Side-chain replacements in a minibinder directed at catechol 2,3-dioxygenase

A tyrosine set between two aspartates on a strand is the most distinctive residue of this site on catechol 2,3-dioxygenase from Enterocloster, offering an aromatic ring in acidic surroundings. The binder is a helical miniprotein of 89 residues. All structures and outcomes are computed rather than measured, with binding changes reflecting how a model rates each variant's predicted interface.

Target sequence: MIDACNGLRMHHSALCVSDWERSKQFYCDGLGFEYMLEFPGFFPEQKIAMLRLPNGGVIEMFSHGKPGLPSADDRTFTAGSYFQYCFQVPSAEDVDRLYDYVIHELGGTSHVPPADYDMKHDGTVMAHACFVCGPDGEILEFIKLPDEYLTVPRK

Starting binder sequence: SKKTREELLELYKERASGAMRYQFKQFQNFAKYLGEKESRFLPEYEEMIKKSFRNAAKVYAKRYNLSEKEVVKIAKDKLEEFFKAVRAR

Predicted structure:
Amino acid sequence: MIDACNGLRMHHSALCVSDWERSKQFYCDGLGFEYMLEFPGFFPEQKIAMLRLPNGGVIEMFSHGKPGLPSADDRTFTAGSYFQYCFQVPSAEDVDRLYDYVIHELGGTSHVPPADYDMKHDGTVMAHACFVCGPDGEILEFIKLPDEYLTVPRK
Amino acid sequence: SKKTREELLELYKERASGAMRYQFKQFQNFAKYLGEKESRFLPEYEEMIKKSFRNAAKVYAKRYNLSEKEVVKIAKDKLEEFFKAVRAR
């Protein structure tokens, strides 16, 4: 490990979307992302935008994504792929509220309803989580973890 | 609106069933990925899941001020039904 590694911060992950306005509405109007930056993509009609949550985290959307993700239940482990986005949530109650909100108000779909998970199978690390699908089938997780496993602000 | 005790127990049944189906589907996907039969892992998996669901039931009972013994029994009964169906396939 070199000293430059100490400066690493997660900035964004990239998401291809098939319907720009639908996904923009879902993430910005629905989930409160700021439409931070828009710029041209890899060809003249393509655009890219960075969407930012007030509490940290950036999604980079690419227009002209081809639809066709299999059902969330049918996705398998592919080495090197990202499986889901995960959002840290302050309480188990907020996990449940966000699940209901996405499903009933934003047009998202259920993947796994809220439940409690014994992560180590010995009761020592309990999480509360749900999984929903966004407009193109991308899996989004809302999780409450024990405080010691929460992300911390960068100094 | 505030949910009754009966509504919270029915909600628990729904949520536990969802979590079990999800976790079992991932187990099946993993076995398929390895090219292995599910039966090779099922006994160890069942023991692990029983322990995990008992602990999750206790958390739910505490959150909603429900009888721990009652919610744990529901979890146990749900898992017995689930794995009985799995073995009958």

In the starting design, binder helix 1 lays A19 and Q23 against that tyrosine, target Y117, rests Y22 on target V112 and F131, and reaches the target loop bearing D73 and F77. Helix 2 covers target D116, D118, H121 and M126. Each candidate is made from, and compared with, the parent sequence, meaning the best design so far. All replacements are in the binder.

1. K25→D ranks about level with the parent sequence and is not kept. The helix 1 lysine lies against target D73, and the aspartate brings a negative charge close to that same carboxylate. Repulsion would be expected, so the unchanged ranking suggests that little depends on this contact.

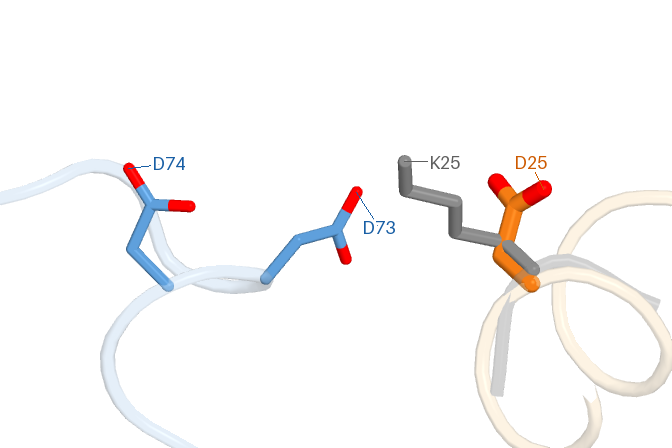
K25→D beside target D73 and D74, with the old side chain in gray, the new one in orange and target residues in blue. Only one of the repeated predictions is pictured each time, with dashes for its possible hydrogen bonds; only those that persist from model to model count as bonds in the text.

2. Y33→L + V59→L leaves the prediction essentially unchanged, and the parent sequence stands. Position 33 in helix 1 only grazes target F77 with either side chain. In helix 2, leucine meets target D116 and M126 as valine does, so position 59 appears to have room for a slightly larger aliphatic group.

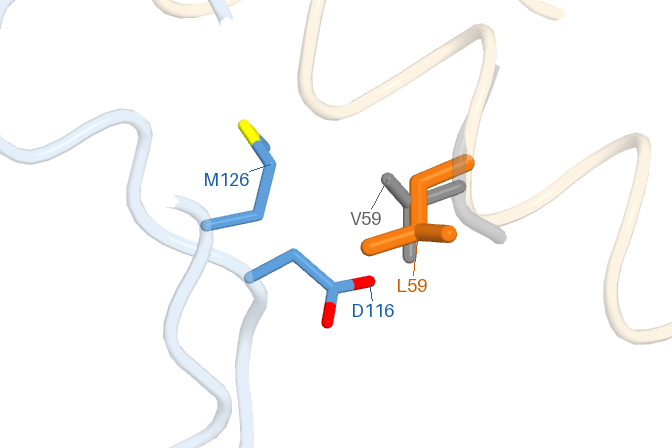
V59→L with target D116 and M126.

3. Q23→R ranks far worse and is discarded. Glutamine rests against target Y117 in the parent sequence, but with arginine the binder cannot be placed reliably. A long, charged side chain may be hard to accommodate against this ring, although there is no dependable structure to confirm it.

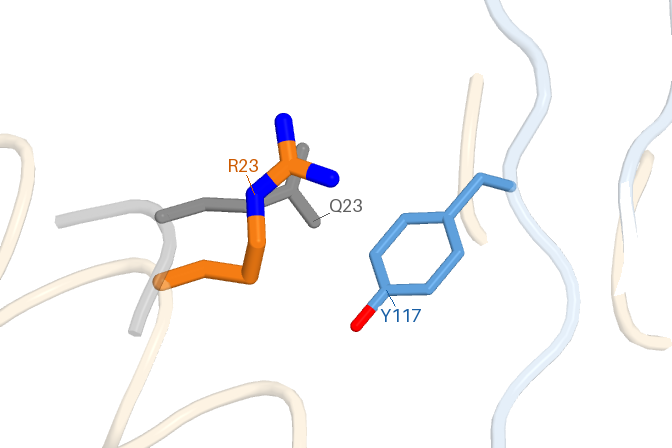
Q23→R next to target Y117.

4. G18→L + F30→P + R63→Y scores far below the parent sequence. Beforehand, G18 skims target V112, F30 leans on target F77, and R63 in helix 2 forms a salt bridge with target D116. The candidate has no trustworthy binding geometry. Crowding at 18, a proline disrupting helix 1 and the missing charge pair are all plausible causes.

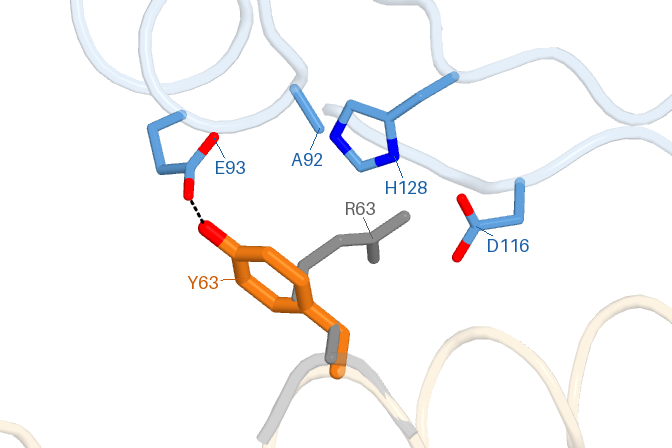
R63→Y among target A92, E93, D116 and H128.

5. Q23→L is predicted to bind better and becomes the parent sequence. Leucine sits against target Y117 just as glutamine does, so the partner is the same while the chemistry differs. A nonpolar side chain probably suits the ring because it can be buried without stripping water from a polar group, a reading that also fits the predicted loss with arginine.

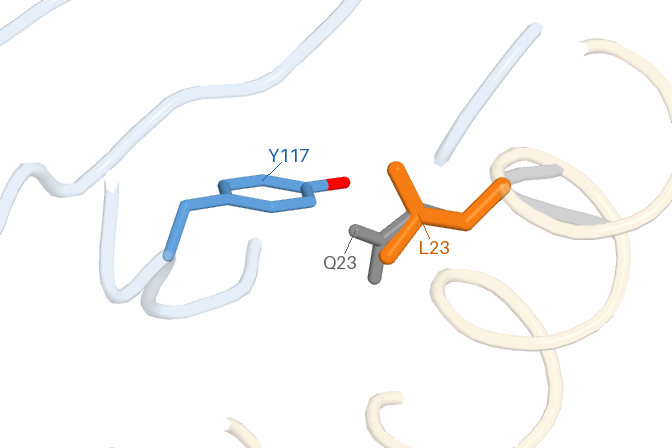
Q23→L next to target Y117.

6. K51→N + A56→L brings a large predicted loss. In helix 2 of the parent sequence, K51 lies along target H121 and hydrogen-bonds to its backbone, while A56 sits against target D116. No reliable complex emerges afterward. Asparagine may be too short to reach the loop, or leucine too bulky for the alanine's space.

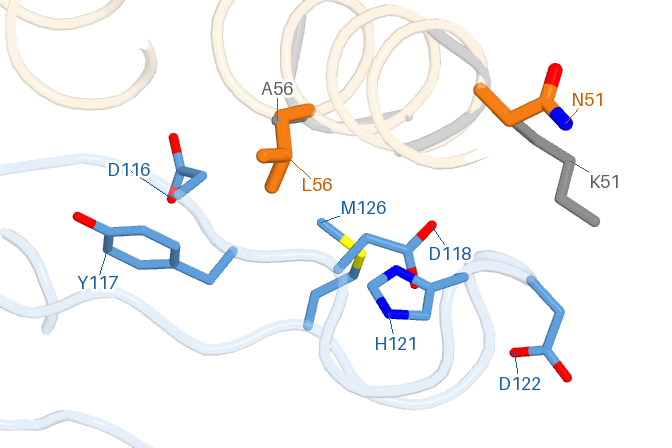
K51→N + A56→L laid onto the earlier design's pose, near target D116, D118 and H121.

7. Y22→T + K51→M + R63→F comes out far behind in the prediction. It removes the ring that covers target V112 and F131, the amine that bonds to the backbone of target H121, and the charge that pairs with target D116. The binder's placement becomes uncertain, and the loss cannot be assigned to any one replacement.

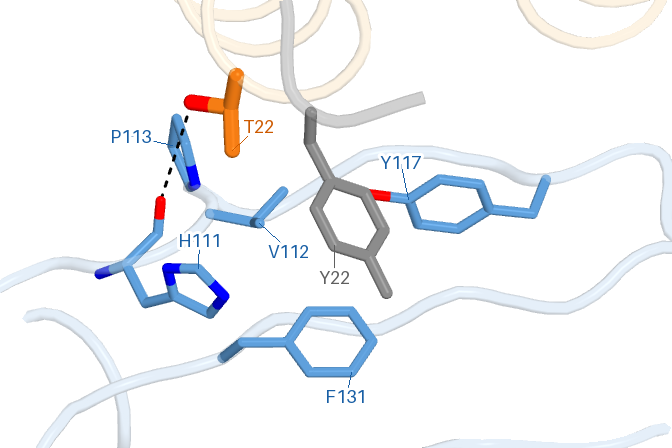
Y22→T with target H111, V112, P113, Y117 and F131.

8. K25→R makes no appreciable difference to the ranking, so lysine stays. In the current parent sequence, K25 touches target D73 and forms a salt bridge with target D74. Arginine pairs with D73 instead, and binder Y22 picks up contact with target Y117. Exchanging one acidic partner for its neighbor seems to be an even trade.

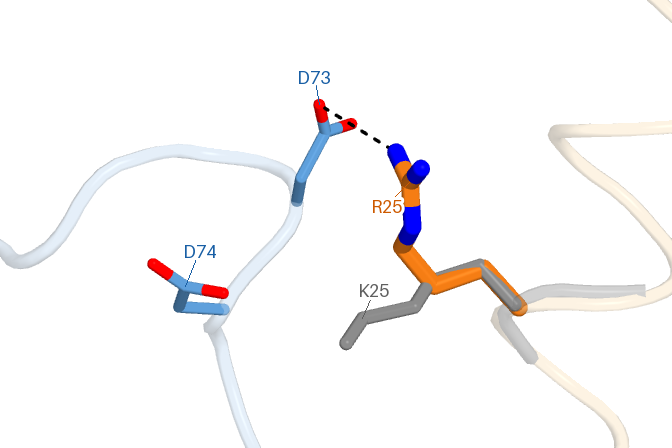
K25→R beside target D73 and D74.

9. F30→G + I49→Q + E68→A scores above the parent sequence, and all three replacements are carried forward. By now position 30 only brushes target F77, as does the glycine, and neither position 49 in helix 2 nor 68 in helix 3 has a lasting target contact before or after. Binder N55 gains contact with target M126, but the contacts do not otherwise explain the result.

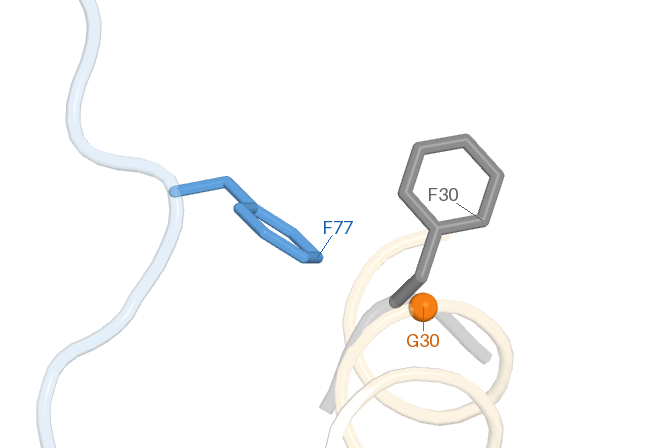
F30→G near target F77.

10. R63→K is predicted to bind far worse. Arginine forms a salt bridge with target D116 and lies against target H128, whereas lysine pairs with target D96 instead. Positive charge alone is therefore insufficient in this prediction. The longer reach and flat guanidinium group of arginine probably let it engage the carboxylate and the histidine together.

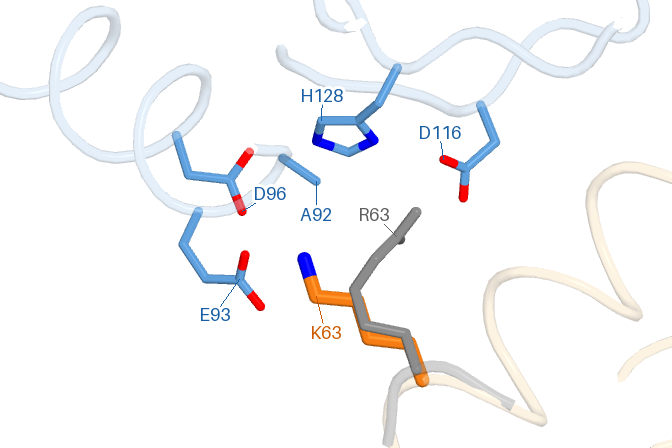
R63→K among target A92, E93, D96, D116 and H128.

11. R15→N + N29→D + R63→L ranks far below the parent sequence. R15 in helix 1 originally pairs with target D96 and rests on target P114, while N29 lies at the fringe of target D73, R75 and F77. The candidate yields no dependable arrangement. Removing two arginines and adding an aspartate plausibly disfavors this acidic surface, though losing R63 might suffice.

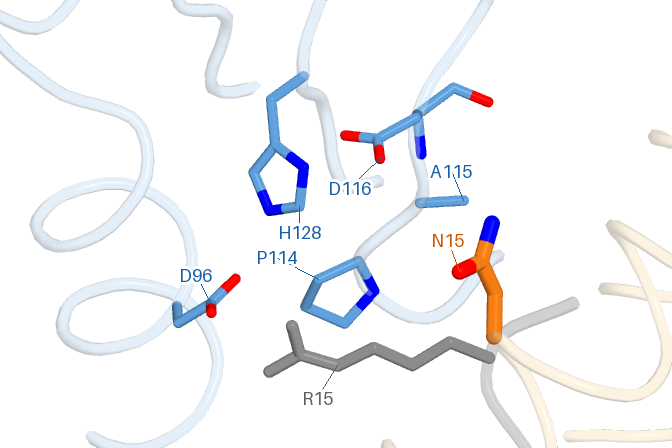
R15→N with target D96, P114, A115 and D116.

12. A19→R + N29→Y + N55→L + V59→A gives a large predicted loss. In the parent sequence, A19 meets target Y117, N29 is peripheral, N55 hydrogen-bonds to target D118, and V59 covers target D116 and M126. Leucine cannot make that side-chain hydrogen bond, and arginine may crowd the tyrosine, but both explanations are tentative because the new complex is poorly defined.

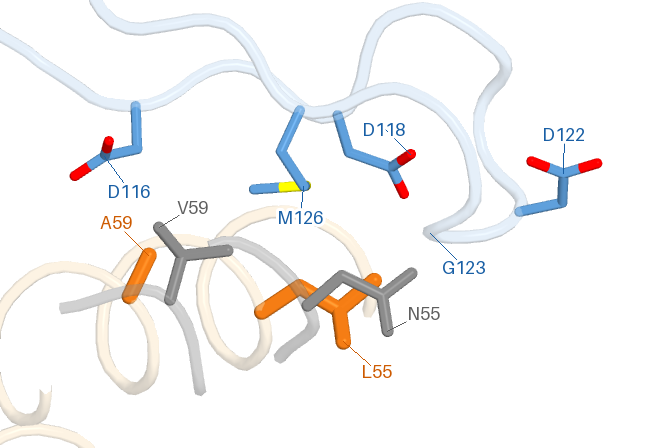
N55→L + V59→A with target D116, D118, G123 and M126.

13. Q26→M + Y33→A + S39→E scores on a par with the parent sequence and is not adopted. In helix 1, methionine settles against target F77 and F83, which glutamine hardly reaches. A33 gives up the tyrosine's faint contact with F77, and position 39 in helix 2 stays out of the interface. Binder K25 and N29 also gain contacts with target D73, so a fuller interface need not rank higher.

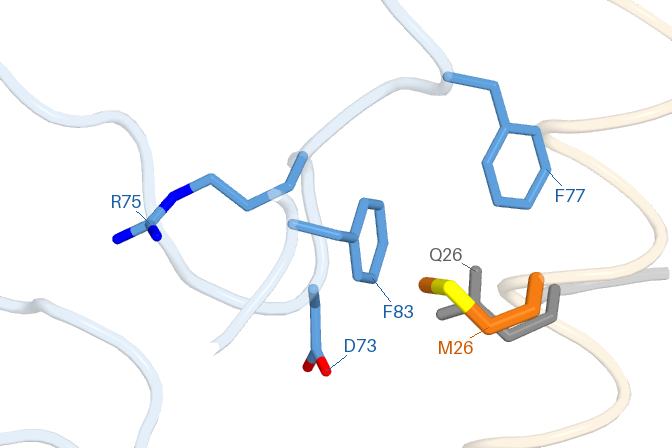
Q26→M with target D73, R75, F77 and F83.

14. G18→A + Q26→M comes out ahead in the prediction, and both replacements are kept. Where glycine only skims target V112, alanine reaches target P113. Methionine contacts target F83, and binder N29 hydrogen-bonds to the backbone of target D73. The alanine may fill a small gap and steady helix 1, but neither replacement is tested alone.

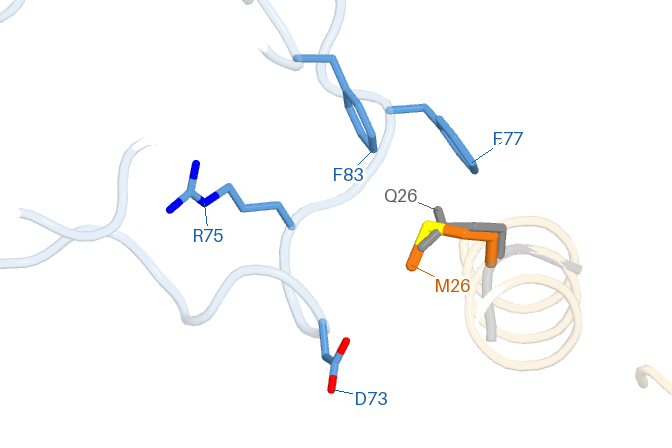
Q26→M near target D73, R75, F77 and F83.

15. K25→R + Y33→A + Y64→H + F82→H ranks better and becomes the parent sequence. Lysine here simply rests against target D73, whereas arginine adds a hydrogen bond to its backbone and salt bridges to target D73 and D74. Position 33 still meets target F77, now joined by binder M26 and N29. Position 64 in helix 2 loses a marginal contact with target D96, and binder position 82 in helix 3 remains outside the interface. Closer engagement of the loop may explain the gain, but arginine alone is neutral in candidate 8, so the credit belongs to the combination.

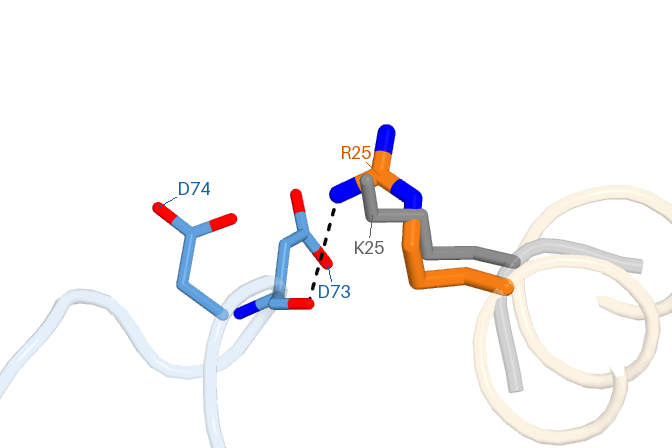
K25→R with target D73 and D74.

16. A19→Y + M26→I + A33→F is predicted to bind much worse. Y19 keeps the contact with target Y117 and adds target A115, I26 trades target F83 for T76, and F33 loses hold of target F77. Elsewhere, binder Y22 leaves target F131, and binder N29 meets T76 but loses its hydrogen bond to the backbone of target R75. The added bulk may displace helix 1.

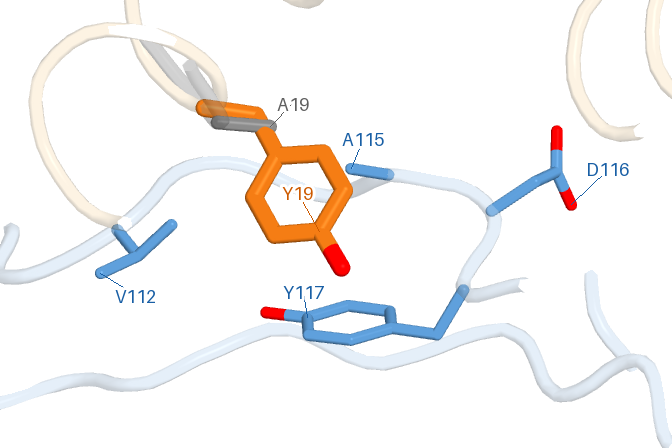
A19→Y among target V112, A115, D116 and Y117.

17. Y22→K + A56→N + R63→S falls far behind the parent sequence in the prediction. K22 gives up target F131 while gaining a salt bridge to target D73 and a hydrogen bond to the backbone of target H111. N56 bonds to the backbone of target D116, but S63 has no steady partner, and binder A19 and N29 lose target Y117 and F77, respectively. The new polar bonds apparently cannot make up for the lost arginine and packing.

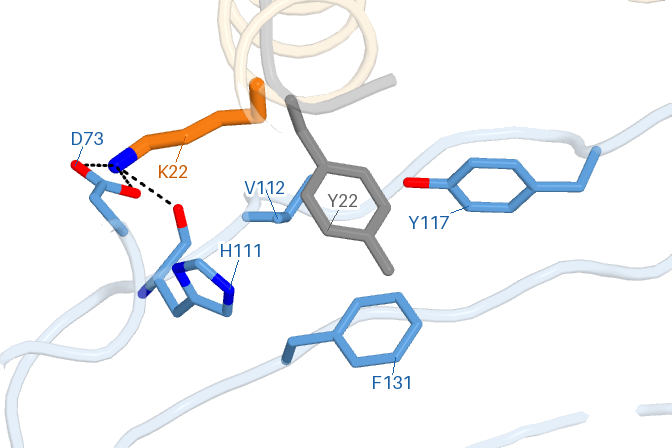
Y22→K with target D73, H111, V112, Y117 and F131.

18. R15→P + M48→S + R63→I ranks far worse, leaving the parent sequence in place. Proline only brushes target P113 and P114, where arginine rests, and may distort helix 1. In helix 2, S48 hydrogen-bonds to target H121 in place of methionine's packing, and binder K51 bonds to that residue's backbone, but binder S52 loses its own bond to it. I63 keeps none of the arginine's contacts with target A92, D116 and H128, which could account for much of the loss.

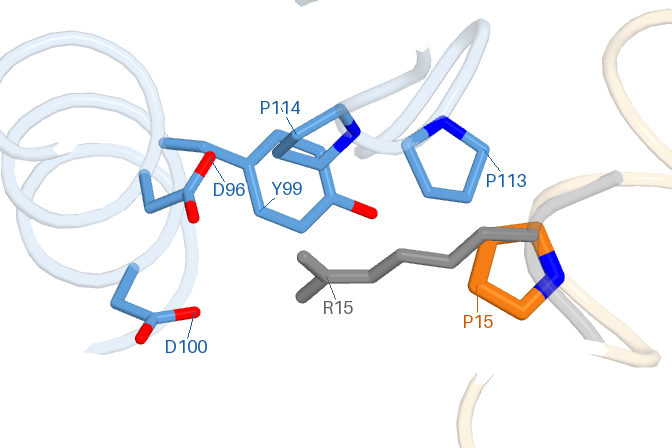
R15→P with target D96, Y99, D100, P113 and P114.

The best design overall is candidate 15, which ranks far above the start and has a confidently predicted interface. It carries G18→A + Q23→L + K25→R + Q26→M + F30→G + Y33→A + I49→Q + Y64→H + E68→A + F82→H.

Final binder sequence: SKKTREELLELYKERASAAMRYLFRMFQNGAKALGEKESRFLPEYEEMQKKSFRNAAKVYAKRHNLSAKEVVKIAKDKLEEHFKAVRAR

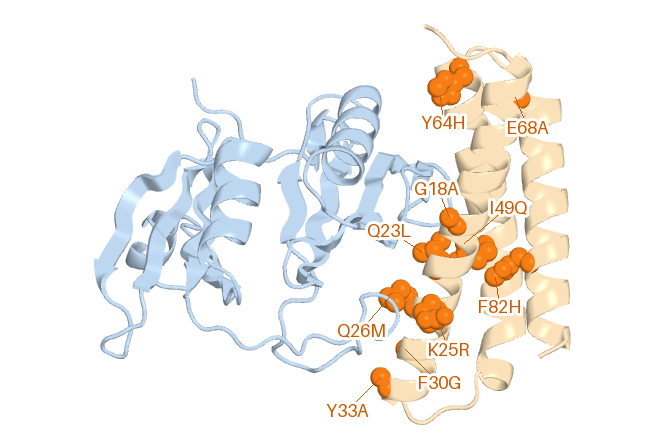
The whole final complex, with the target in pale blue, the binder in pale orange and side chains that differ from the start as orange spheres.

The predictions favor a binder that combines nonpolar cover for the target's aromatic residues with well-placed partners for its aspartates. The firmest evidence comes from single replacements. Binder position 63 favors arginine, paired with target D116 and lying against target A92 and H128, and every candidate without it ranks far worse, even with lysine. Against target Y117, position 23 favors leucine over glutamine and strongly disfavors arginine.

Other preferences rest on grouped replacements and modelled contacts, and are less certain. Along helix 1, the predictions favor alanines at 18 and 19 against target P113 and Y117, tyrosine at 22 over target V112 and F131, and methionine at 26 against target F77 and F83. Arginine at 25 suits target D73 and D74, although that position tolerates even a reversed charge. Along helix 2, they favor compact hydrogen-bonding residues, S52 for target H121 and N55 for target D118, with alanine at 56 and valine or leucine at 59. The changes to avoid, since they accompany large predicted losses, are prolines within helix 1, larger side chains at 19 or 56, removal of the ring at 22 and, most consistently, any replacement of binder R63.